A binder for this site has to cover exposed hydrophobic side chains on a helix and a neighbouring loop while accommodating the charged groups and backbone atoms among them. The target is a bacterial protein containing a sporulation initiation factor Spo0A C-terminal domain, and the binder is an antibody Fv. Every structure and every effect on binding here is computed, not measured.

Target: MSERTAKDAIKKIAKREGKSESEIRQEMEKAIMIGFLNKGTRNMWDNLFGVGKLPSPEEFITVLSMNVGKKKKWDKKAYF

Starting design: VH: QVQLQESGPGLVKPSETLSLTCTVSGFSIGVHAWHWVRQAPGKGLEWLGVINLEEISGYNTPFTSRLTISVDTSKNQFSLKLSSVTAADTAVYYCARFSSFALDHWGQGTLVTVSS VL: EIVLTQSPDFQSVTPKEKVTITCRASQSVSSSLHWYQQKPDQSPKLLIKHASELVSGIPSRFSGSGSGTDFTLTINSLEAEDAATYYCQQNKVLPWTFGQGTKLEIK

Computed backbone of the complex, before any changes:
Amino acid sequence: MSERTAKDAIKKIAKREGKSESEIRQEMEKAIMIGFLNKGTRNMWDNLFGVGKLPSPEEFITVLSMNVGKKKKWDKKAYF
Amino acid sequence: QVQLQESGPGLVKPSETLSLTCTVSGFSIGVHAWHWVRQAPGKGLEWLGVINLEEISGYNTPFTSRLTISVDTSKNQFSLKLSSVTAADTAVYYCARFSSFALDHWGQGTLVTVSS
Amino acid sequence: EIVLTQSPDFQSVTPKEKVTITCRASQSVSSSLHWYQQKPDQSPKLLIKHASELVSGIPSRFSGSGSGTDFTLTINSLEAEDAATYYCQQNKVLPWTFGQGTKLEIK
């Protein structure tokens, strides 16, 4: 998923949820900070996003969409 | 409007524990990540650590053994404890809100002096 | 650790002039670079987030540009109240770091 496509996905989520794009980005930011600081997922986060790197909401969606088709057990609600 | 206010003793003796509290008003503490940053007199800004909404903390490397950040949601407060302080820990201490991956609200700062 | 090097360390400036401050990162931080203003005896204030996004309520004379390793803060027509120290800050890679600061004074 390109950055442009990730931004479009954020817009669609915002419209569906009746929220602003800013609110959706804030919710994603909260989920990202939970996963980023969790020691139990450190290796997975480092493999997906780079060692010690904090992904943007767009990078997060892009990487998650690329890995859904690989039968990984990703649940976006668990990250949000 | 969101406001942050640091509080705690302004003078701490060497080898003791520096303890500060940040009181948040105008917003619930349980929906953001919160940071501590300090600034030694005449020096630049130094990031100390963060605590997120699930109370998981992360610390800058030099502080991992001495720093504890905690939250009290019932009081809408988060706190800093820095143990075994020396004169090098003399600084203005700021609390700050993390939103949109930036520090968008800062407290006014409190000077803590470490002196015998 | 990513080192942010600002230039210049200090500049004495005349009102109405254009001021440019640079921040160079020791490795790429993408657009995860933010600018803060700190006036004497005050706390830092967020000016620009994500390299170029002006924060609501900040005067339009402030702008930011750059990506990767090279970033610029511009004040297009300096006002007297802009005398302050300016810091860049990255949060792409732990630990999060600040530049050493650029102090602007009025001539």

HC and LC mark the binder's heavy and light chains, and residues without a prefix belong to the target. Numbering runs sequentially along each chain. Each step modifies the reference, the best design so far.

Step 1 is HC I56N in CDR-H2, where the isoleucine rests on L37. The replacement is predicted to favor binding strongly and becomes the reference. The asparagine keeps L37 and adds N38, while HC F101 gains M33 and HC S100 loses its backbone hydrogen bond to E29. An amide probably suits this polar edge of the patch better than a branched hydrocarbon.

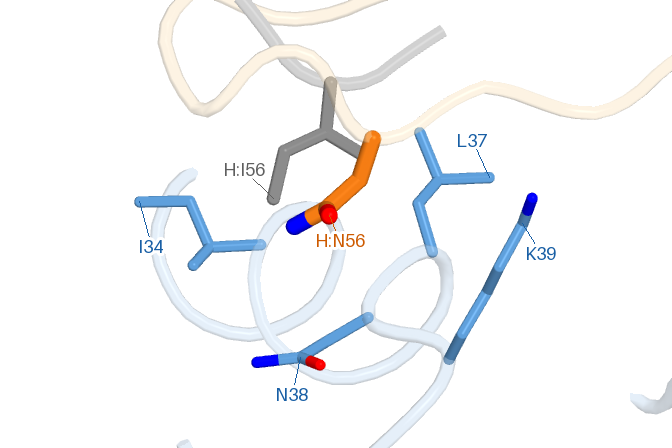
HC I56N beside L37 and N38, with the old side chain gray, the new one orange and target residues blue. These views use one predicted model apiece and draw its polar contacts as dashes; a bond that most other predictions lack is treated as absent in the text.

Step 2 is HC N56D + HC S57R + HC F101L. The asparagine touches L37 and N38, the serine grazes L37, and the CDR-H3 phenylalanine covers E29, I32, M33 and L54. The predicted grip loosens sharply, so the reference stays. No reliable pose emerges, leaving the cause open.

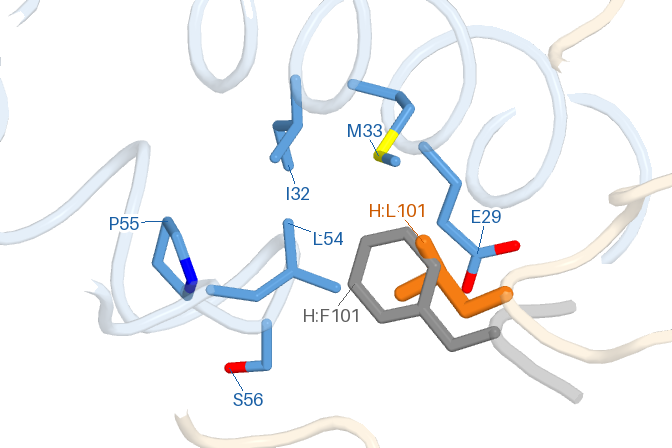
HC F101L with E29, I32, M33 and L54.

Step 3 is HC S57R + HC F101T + LC V93T, changing the same serine and phenylalanine along with a CDR-L3 valine that lies against K53. In the model, the binder becomes far less sticky, and the set is dropped. It cannot be placed with confidence, though losing the ring's broad contact is a plausible cost.

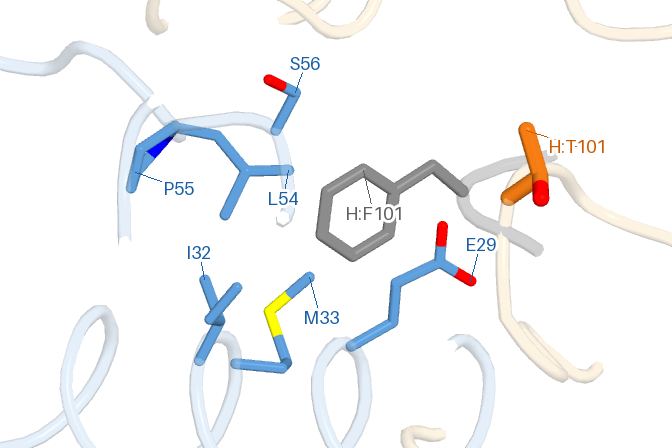
HC F101T with E29, I32, M33 and L54.

Step 4 is HC N56M + HC F101L + LC V93N, at residues that meet L37 and N38, the patch around M33, and K53, respectively. The set is computed to disfavor binding heavily and is discarded. Again there is no dependable pose. Steps 2 to 4 all remove HC F101, which casts suspicion on that loss without isolating it.

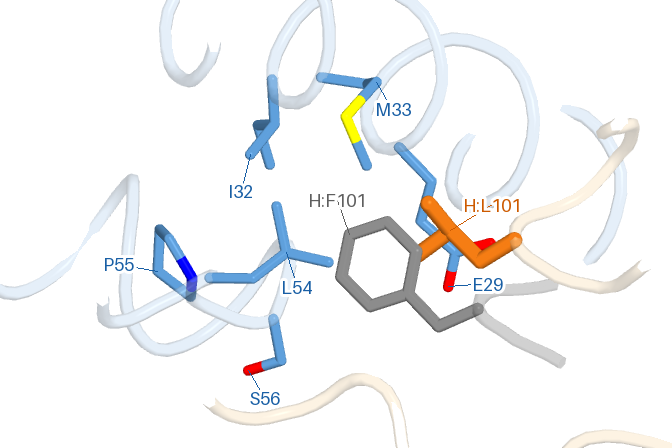
HC F101L near E29, I32, M33 and L54.

Step 5 is HC V31D + HC H32Y + HC G58M. In CDR-H1, the valine brushes K30 and the histidine has no lasting contact, while the CDR-H2 glycine scarcely reaches L37. The modelled grip tightens, and this variant becomes the reference. HC M58 spans F36, L37 and R42, HC Y32 leans on K30, and HC D31 stays marginal, although HC F101 loses M33. The methionine plausibly fills vacant space over hydrophobic surface, but the credit cannot be divided.

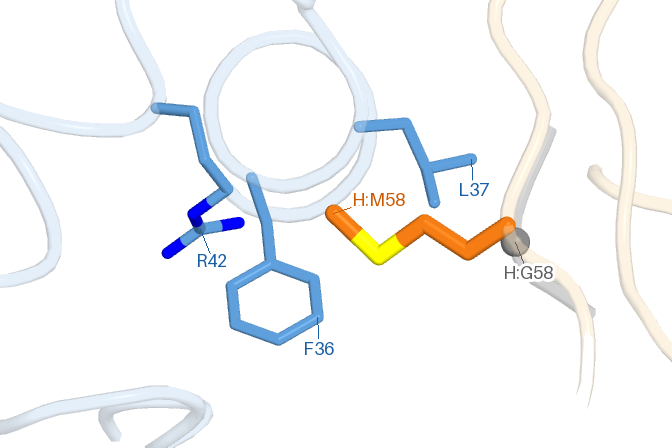
HC G58M with F36, L37 and R42.

Step 6 is HC D31E, at an aspartate that only skims K30. The replacement leaves the binder no more or less sticky in the prediction and is not kept. Glutamate also only skims K30, so the extra length apparently buys nothing.

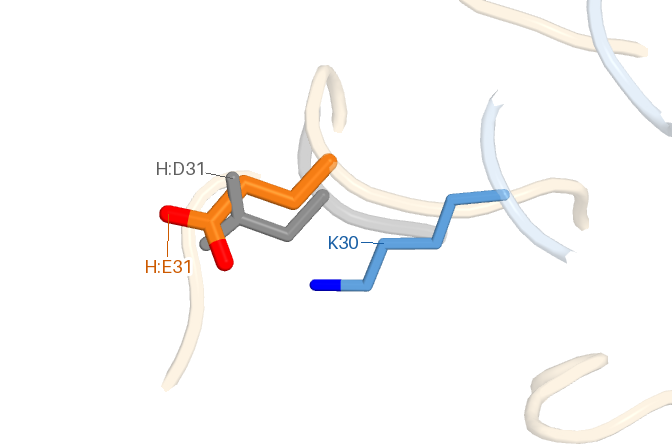
HC D31E with K30.

Step 7 is HC Y32D + HC N56Y + LC K92H. The tyrosine touches K30, and the asparagine L37 and N38. The CDR-L3 lysine pairs backbone to backbone with L54, also bonds to that backbone through its side chain, and forms a salt bridge with E59. The set is predicted to disfavor binding, so the reference holds. LC H92 keeps the backbone pairing and meets K53 but lacks the lysine's other bonds. HC D32 leaves K30, HC Y56 adds K39, and M33 trades LC W96 for HC A33. The lost salt bridge likely contributes.

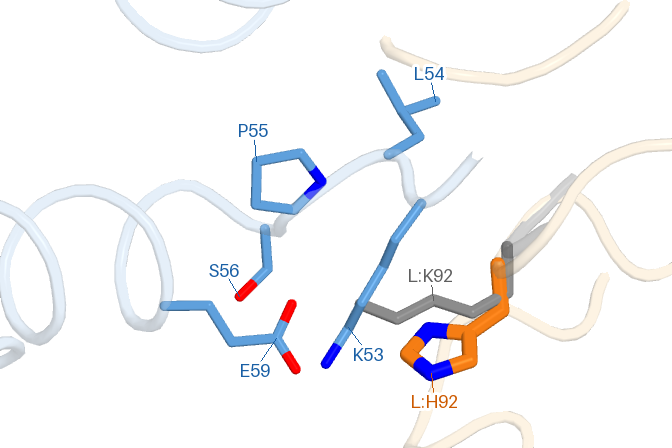
LC K92H with K53, L54 and E59.

Step 8 is HC S100Y + LC N91F + LC L94S. The serine grazes Q26 and E29, and the asparagine grazes L54. The leucine sits against F36 and G52 and pairs with the G52 backbone. The computed grip neither tightens nor loosens, and nothing carries forward. HC Y100 hydrogen-bonds to Q26, and LC F91 remains peripheral. LC S94 adds a bond to the G52 backbone but gives up F36, while HC M58 loses R42. Polar gains may offset lost packing.

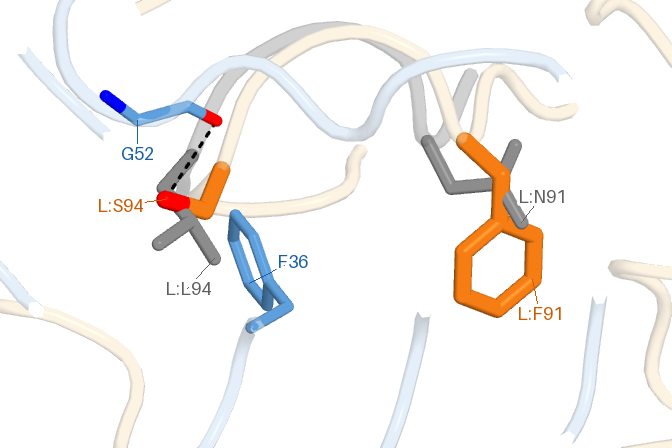
LC L94S + LC N91F with F36 and G52.

Step 9 is HC N56F + HC M58W + LC L94F. The asparagine meets L37 and N38, the methionine F36, L37 and R42, and the leucine F36 and G52. In the model, the binder turns much less sticky, and the reference stands. The pose shifts: HC F56 reaches K39 and R42, HC W58 moves to V51 and G52, and LC F94 adds L37. New hydrogen bonds form, but HC V50 and HC N52 stop packing against L37, and HC F101 leaves I32. So many neighbouring rings probably crowd the site.

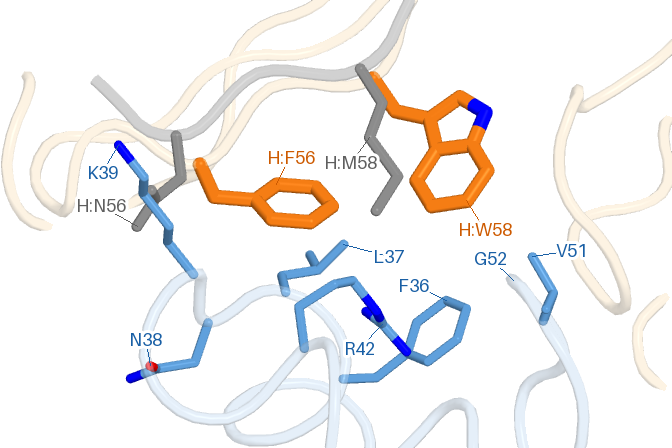
HC N56F + HC M58W with L37, K39, R42, V51 and G52, the old binder laid onto the new pose.

Step 10 is HC M58W + HC F98W + HC F101V. The methionine spans F36, L37 and R42, HC F98 touches M33, and HC F101 covers E29, I32 and L54. The predicted influence on binding is neutral, and the reference is unchanged. HC W58 keeps only R42, HC V101 hardly reaches E29, and LC W96 loses M33. However, HC W98 spreads over M33, L37 and L54, HC S100 meets E29 and M33, and HC N56 bonds to the K39 backbone. These gains may compensate for the missing ring.

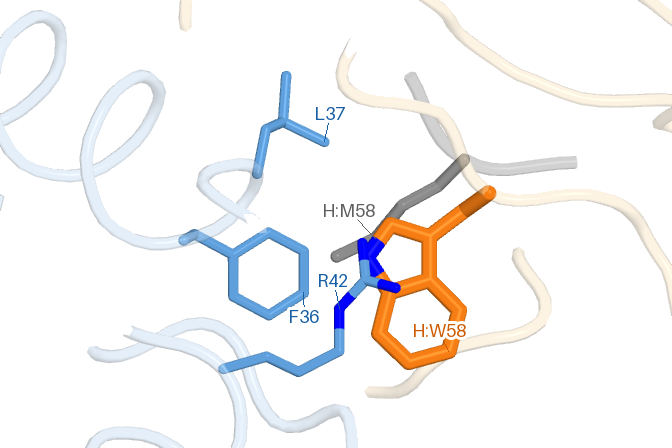
HC M58W with F36, L37 and R42.

Step 11 is HC A33M + HC N52V + HC F101N. The alanine brushes M33 and L37, the asparagine rests on L37, and the phenylalanine covers E29, I32 and L54. The modelled grip loosens greatly, and the set is rejected. In a shifted pose, HC M33 and HC V52 gather on target K30 and M33, and HC N101 makes a backbone hydrogen bond to E29. HC V50 and HC N56 both lose L37, suggesting that the new contacts cannot replace the original seating.

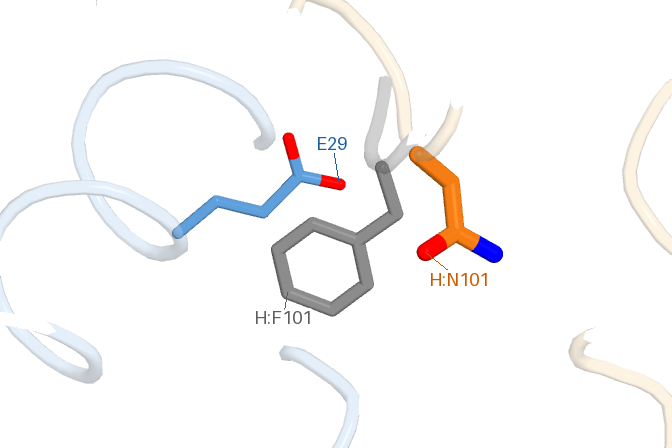
HC F101N with E29, the old binder laid onto the new pose.

Step 12 is HC S57M + HC M58A + LC L94N. The serine skims K39, the methionine spans F36, L37 and R42, and the leucine touches F36 and G52. The binder is predicted to be less sticky, so the reference remains. HC M57 and HC A58 make only glancing contact, and LC N94 holds G52 but not F36. Since step 8 tolerates a polar residue at LC 94, shortening HC M58 seems the likelier cost.

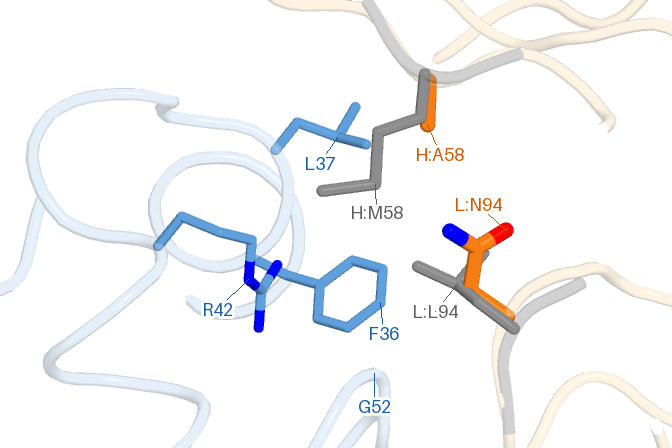
LC L94N + HC M58A with F36, L37, R42 and G52.

Step 13 is HC V50W + HC N56V + LC N91V. HC V50 lies against M33 and L37, HC N56 against L37 and N38, and LC N91 just reaches L54. The set is computed to disfavor binding strongly and is dropped. HC W50 keeps only L37, HC V56 adds K39, and LC V91 stays marginal. HC M58 loses F36, L37 and R42, perhaps displaced by the bulky tryptophan.

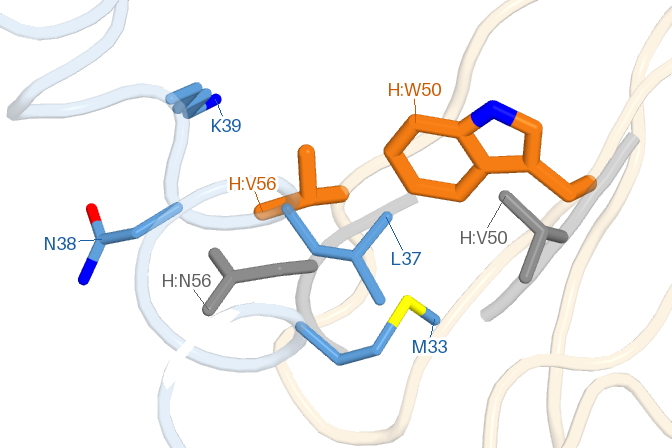
HC N56V + HC V50W with M33, L37, N38 and K39.

Step 14 is LC K92W, at the lysine bonded to L54 and E59. The predicted grip loosens, and the lysine stays. Tryptophan retains the backbone pairing and touches K53, and neighbouring residues gain packing on G52 and L54, but the salt bridge and side-chain hydrogen bond disappear. This lone replacement suggests that those polar bonds outweigh the added packing.

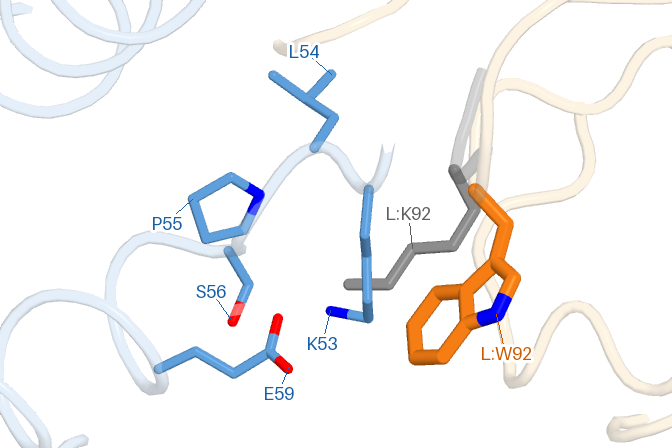
LC K92W with K53, L54 and E59.

Step 15 is HC F98M + HC F101Y + LC S52T. HC F98 touches M33, HC F101 covers E29, I32 and L54, and the CDR-L2 serine has no stable contact. In the model, the binder becomes stickier, making this the reference. HC M98 keeps M33, and LC T52 remains uninvolved. HC Y101 lies on E29, M33 and L54 and hydrogen-bonds to the P55 backbone. Adding a hydroxyl while keeping the ring is a likely explanation, though it is not tested alone.

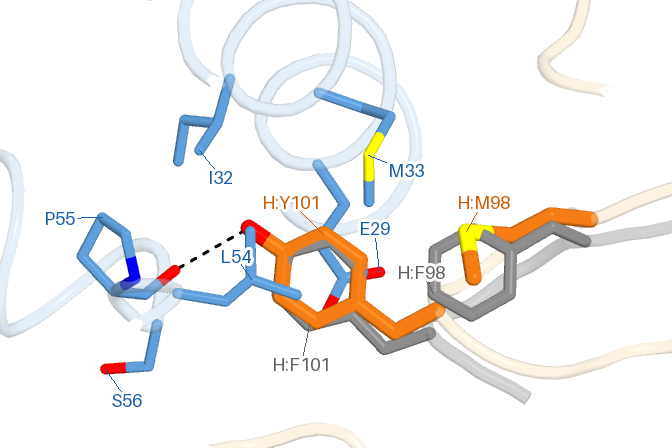
HC F101Y + HC F98M with E29, M33, L54 and P55.

Step 16 is HC Y32W + HC M98V + HC Y101I. HC Y32 now only grazes K30, HC M98 meets M33, and HC Y101 engages E29, M33, L54 and P55. The set is expected to disfavor binding and is not kept. HC W32 settles on K30, but HC V98 scarcely reaches M33, HC I101 retains only E29, and LC V93 loses K53. The shorter, branched side chains probably leave the hydrophobic centre poorly covered.

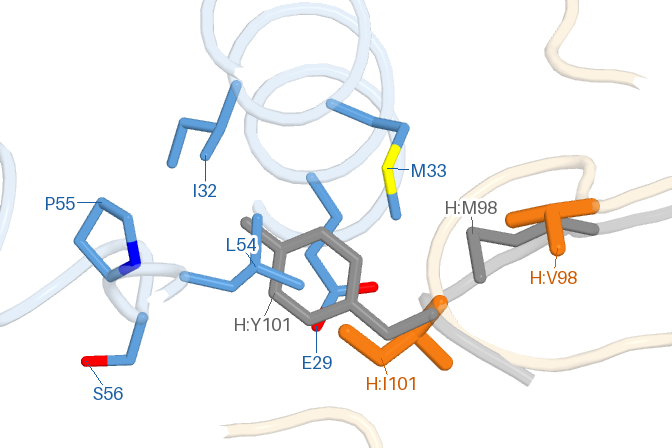
HC Y101I + HC M98V with E29, M33, L54 and P55.

Step 17 is HC G30S + HC L53G + HC S99H, at positions with no persistent target contact. The computed grip is essentially unchanged, and the reference stays. HC S30 and HC G53 remain unengaged, HC H99 touches and hydrogen-bonds to Q26, and HC S100 bonds to E29. Such bonds at the rim may merely replace bonds to water.

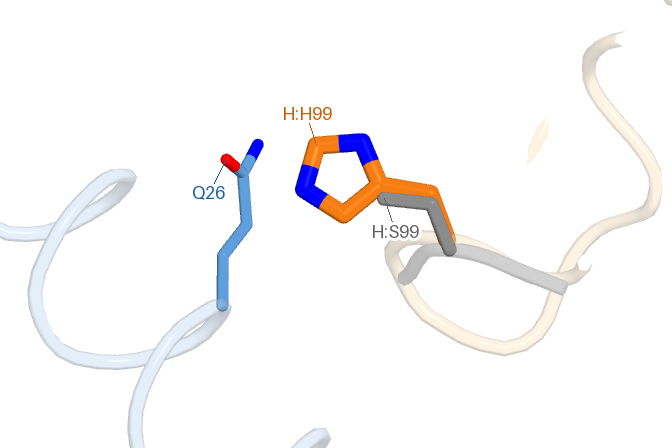
HC S99H with Q26.

The best design overall comes from step 15 and is predicted to bind far better than the start. It carries HC V31D + HC H32Y + HC I56N + HC G58M + HC F98M + HC F101Y + LC S52T.

Final design: VH: QVQLQESGPGLVKPSETLSLTCTVSGFSIGDYAWHWVRQAPGKGLEWLGVINLEENSMYNTPFTSRLTISVDTSKNQFSLKLSSVTAADTAVYYCARMSSYALDHWGQGTLVTVSS VL: EIVLTQSPDFQSVTPKEKVTITCRASQSVSSSLHWYQQKPDQSPKLLIKHATELVSGIPSRFSGSGSGTDFTLTINSLEAEDAATYYCQQNKVLPWTFGQGTKLEIK

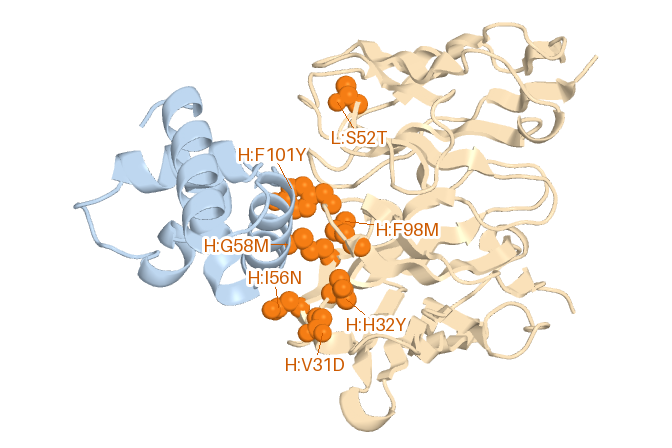
The final complex, with the target pale blue, the binder pale orange and side chains that differ from the start as orange spheres.

The predictions favor a binder that covers M33, F36, L37 and L54 and places polar groups around them. The clearest preferences, each tested alone, are asparagine over isoleucine at HC 56 beside N38, and lysine over tryptophan at LC 92 facing E59. Combined replacements support flexible methionine at HC 58 over L37 and R42, and tyrosine at HC 101 reaching the P55 backbone, with methionine at HC 98 on M33. Compact HC V50 and aromatic LC W96 add hydrophobic cover, LC H50 bonds to E29, and LC 92 and LC 94 pair with the target loop's backbone.

The predictions argue against removing the HC 101 ring without compensating bulk nearby, shortening HC 58, giving up the charge at LC 92, or crowding large aromatics around L37. Extra hydrogen bonds to Q26 bring no net predicted gain in the combinations tried.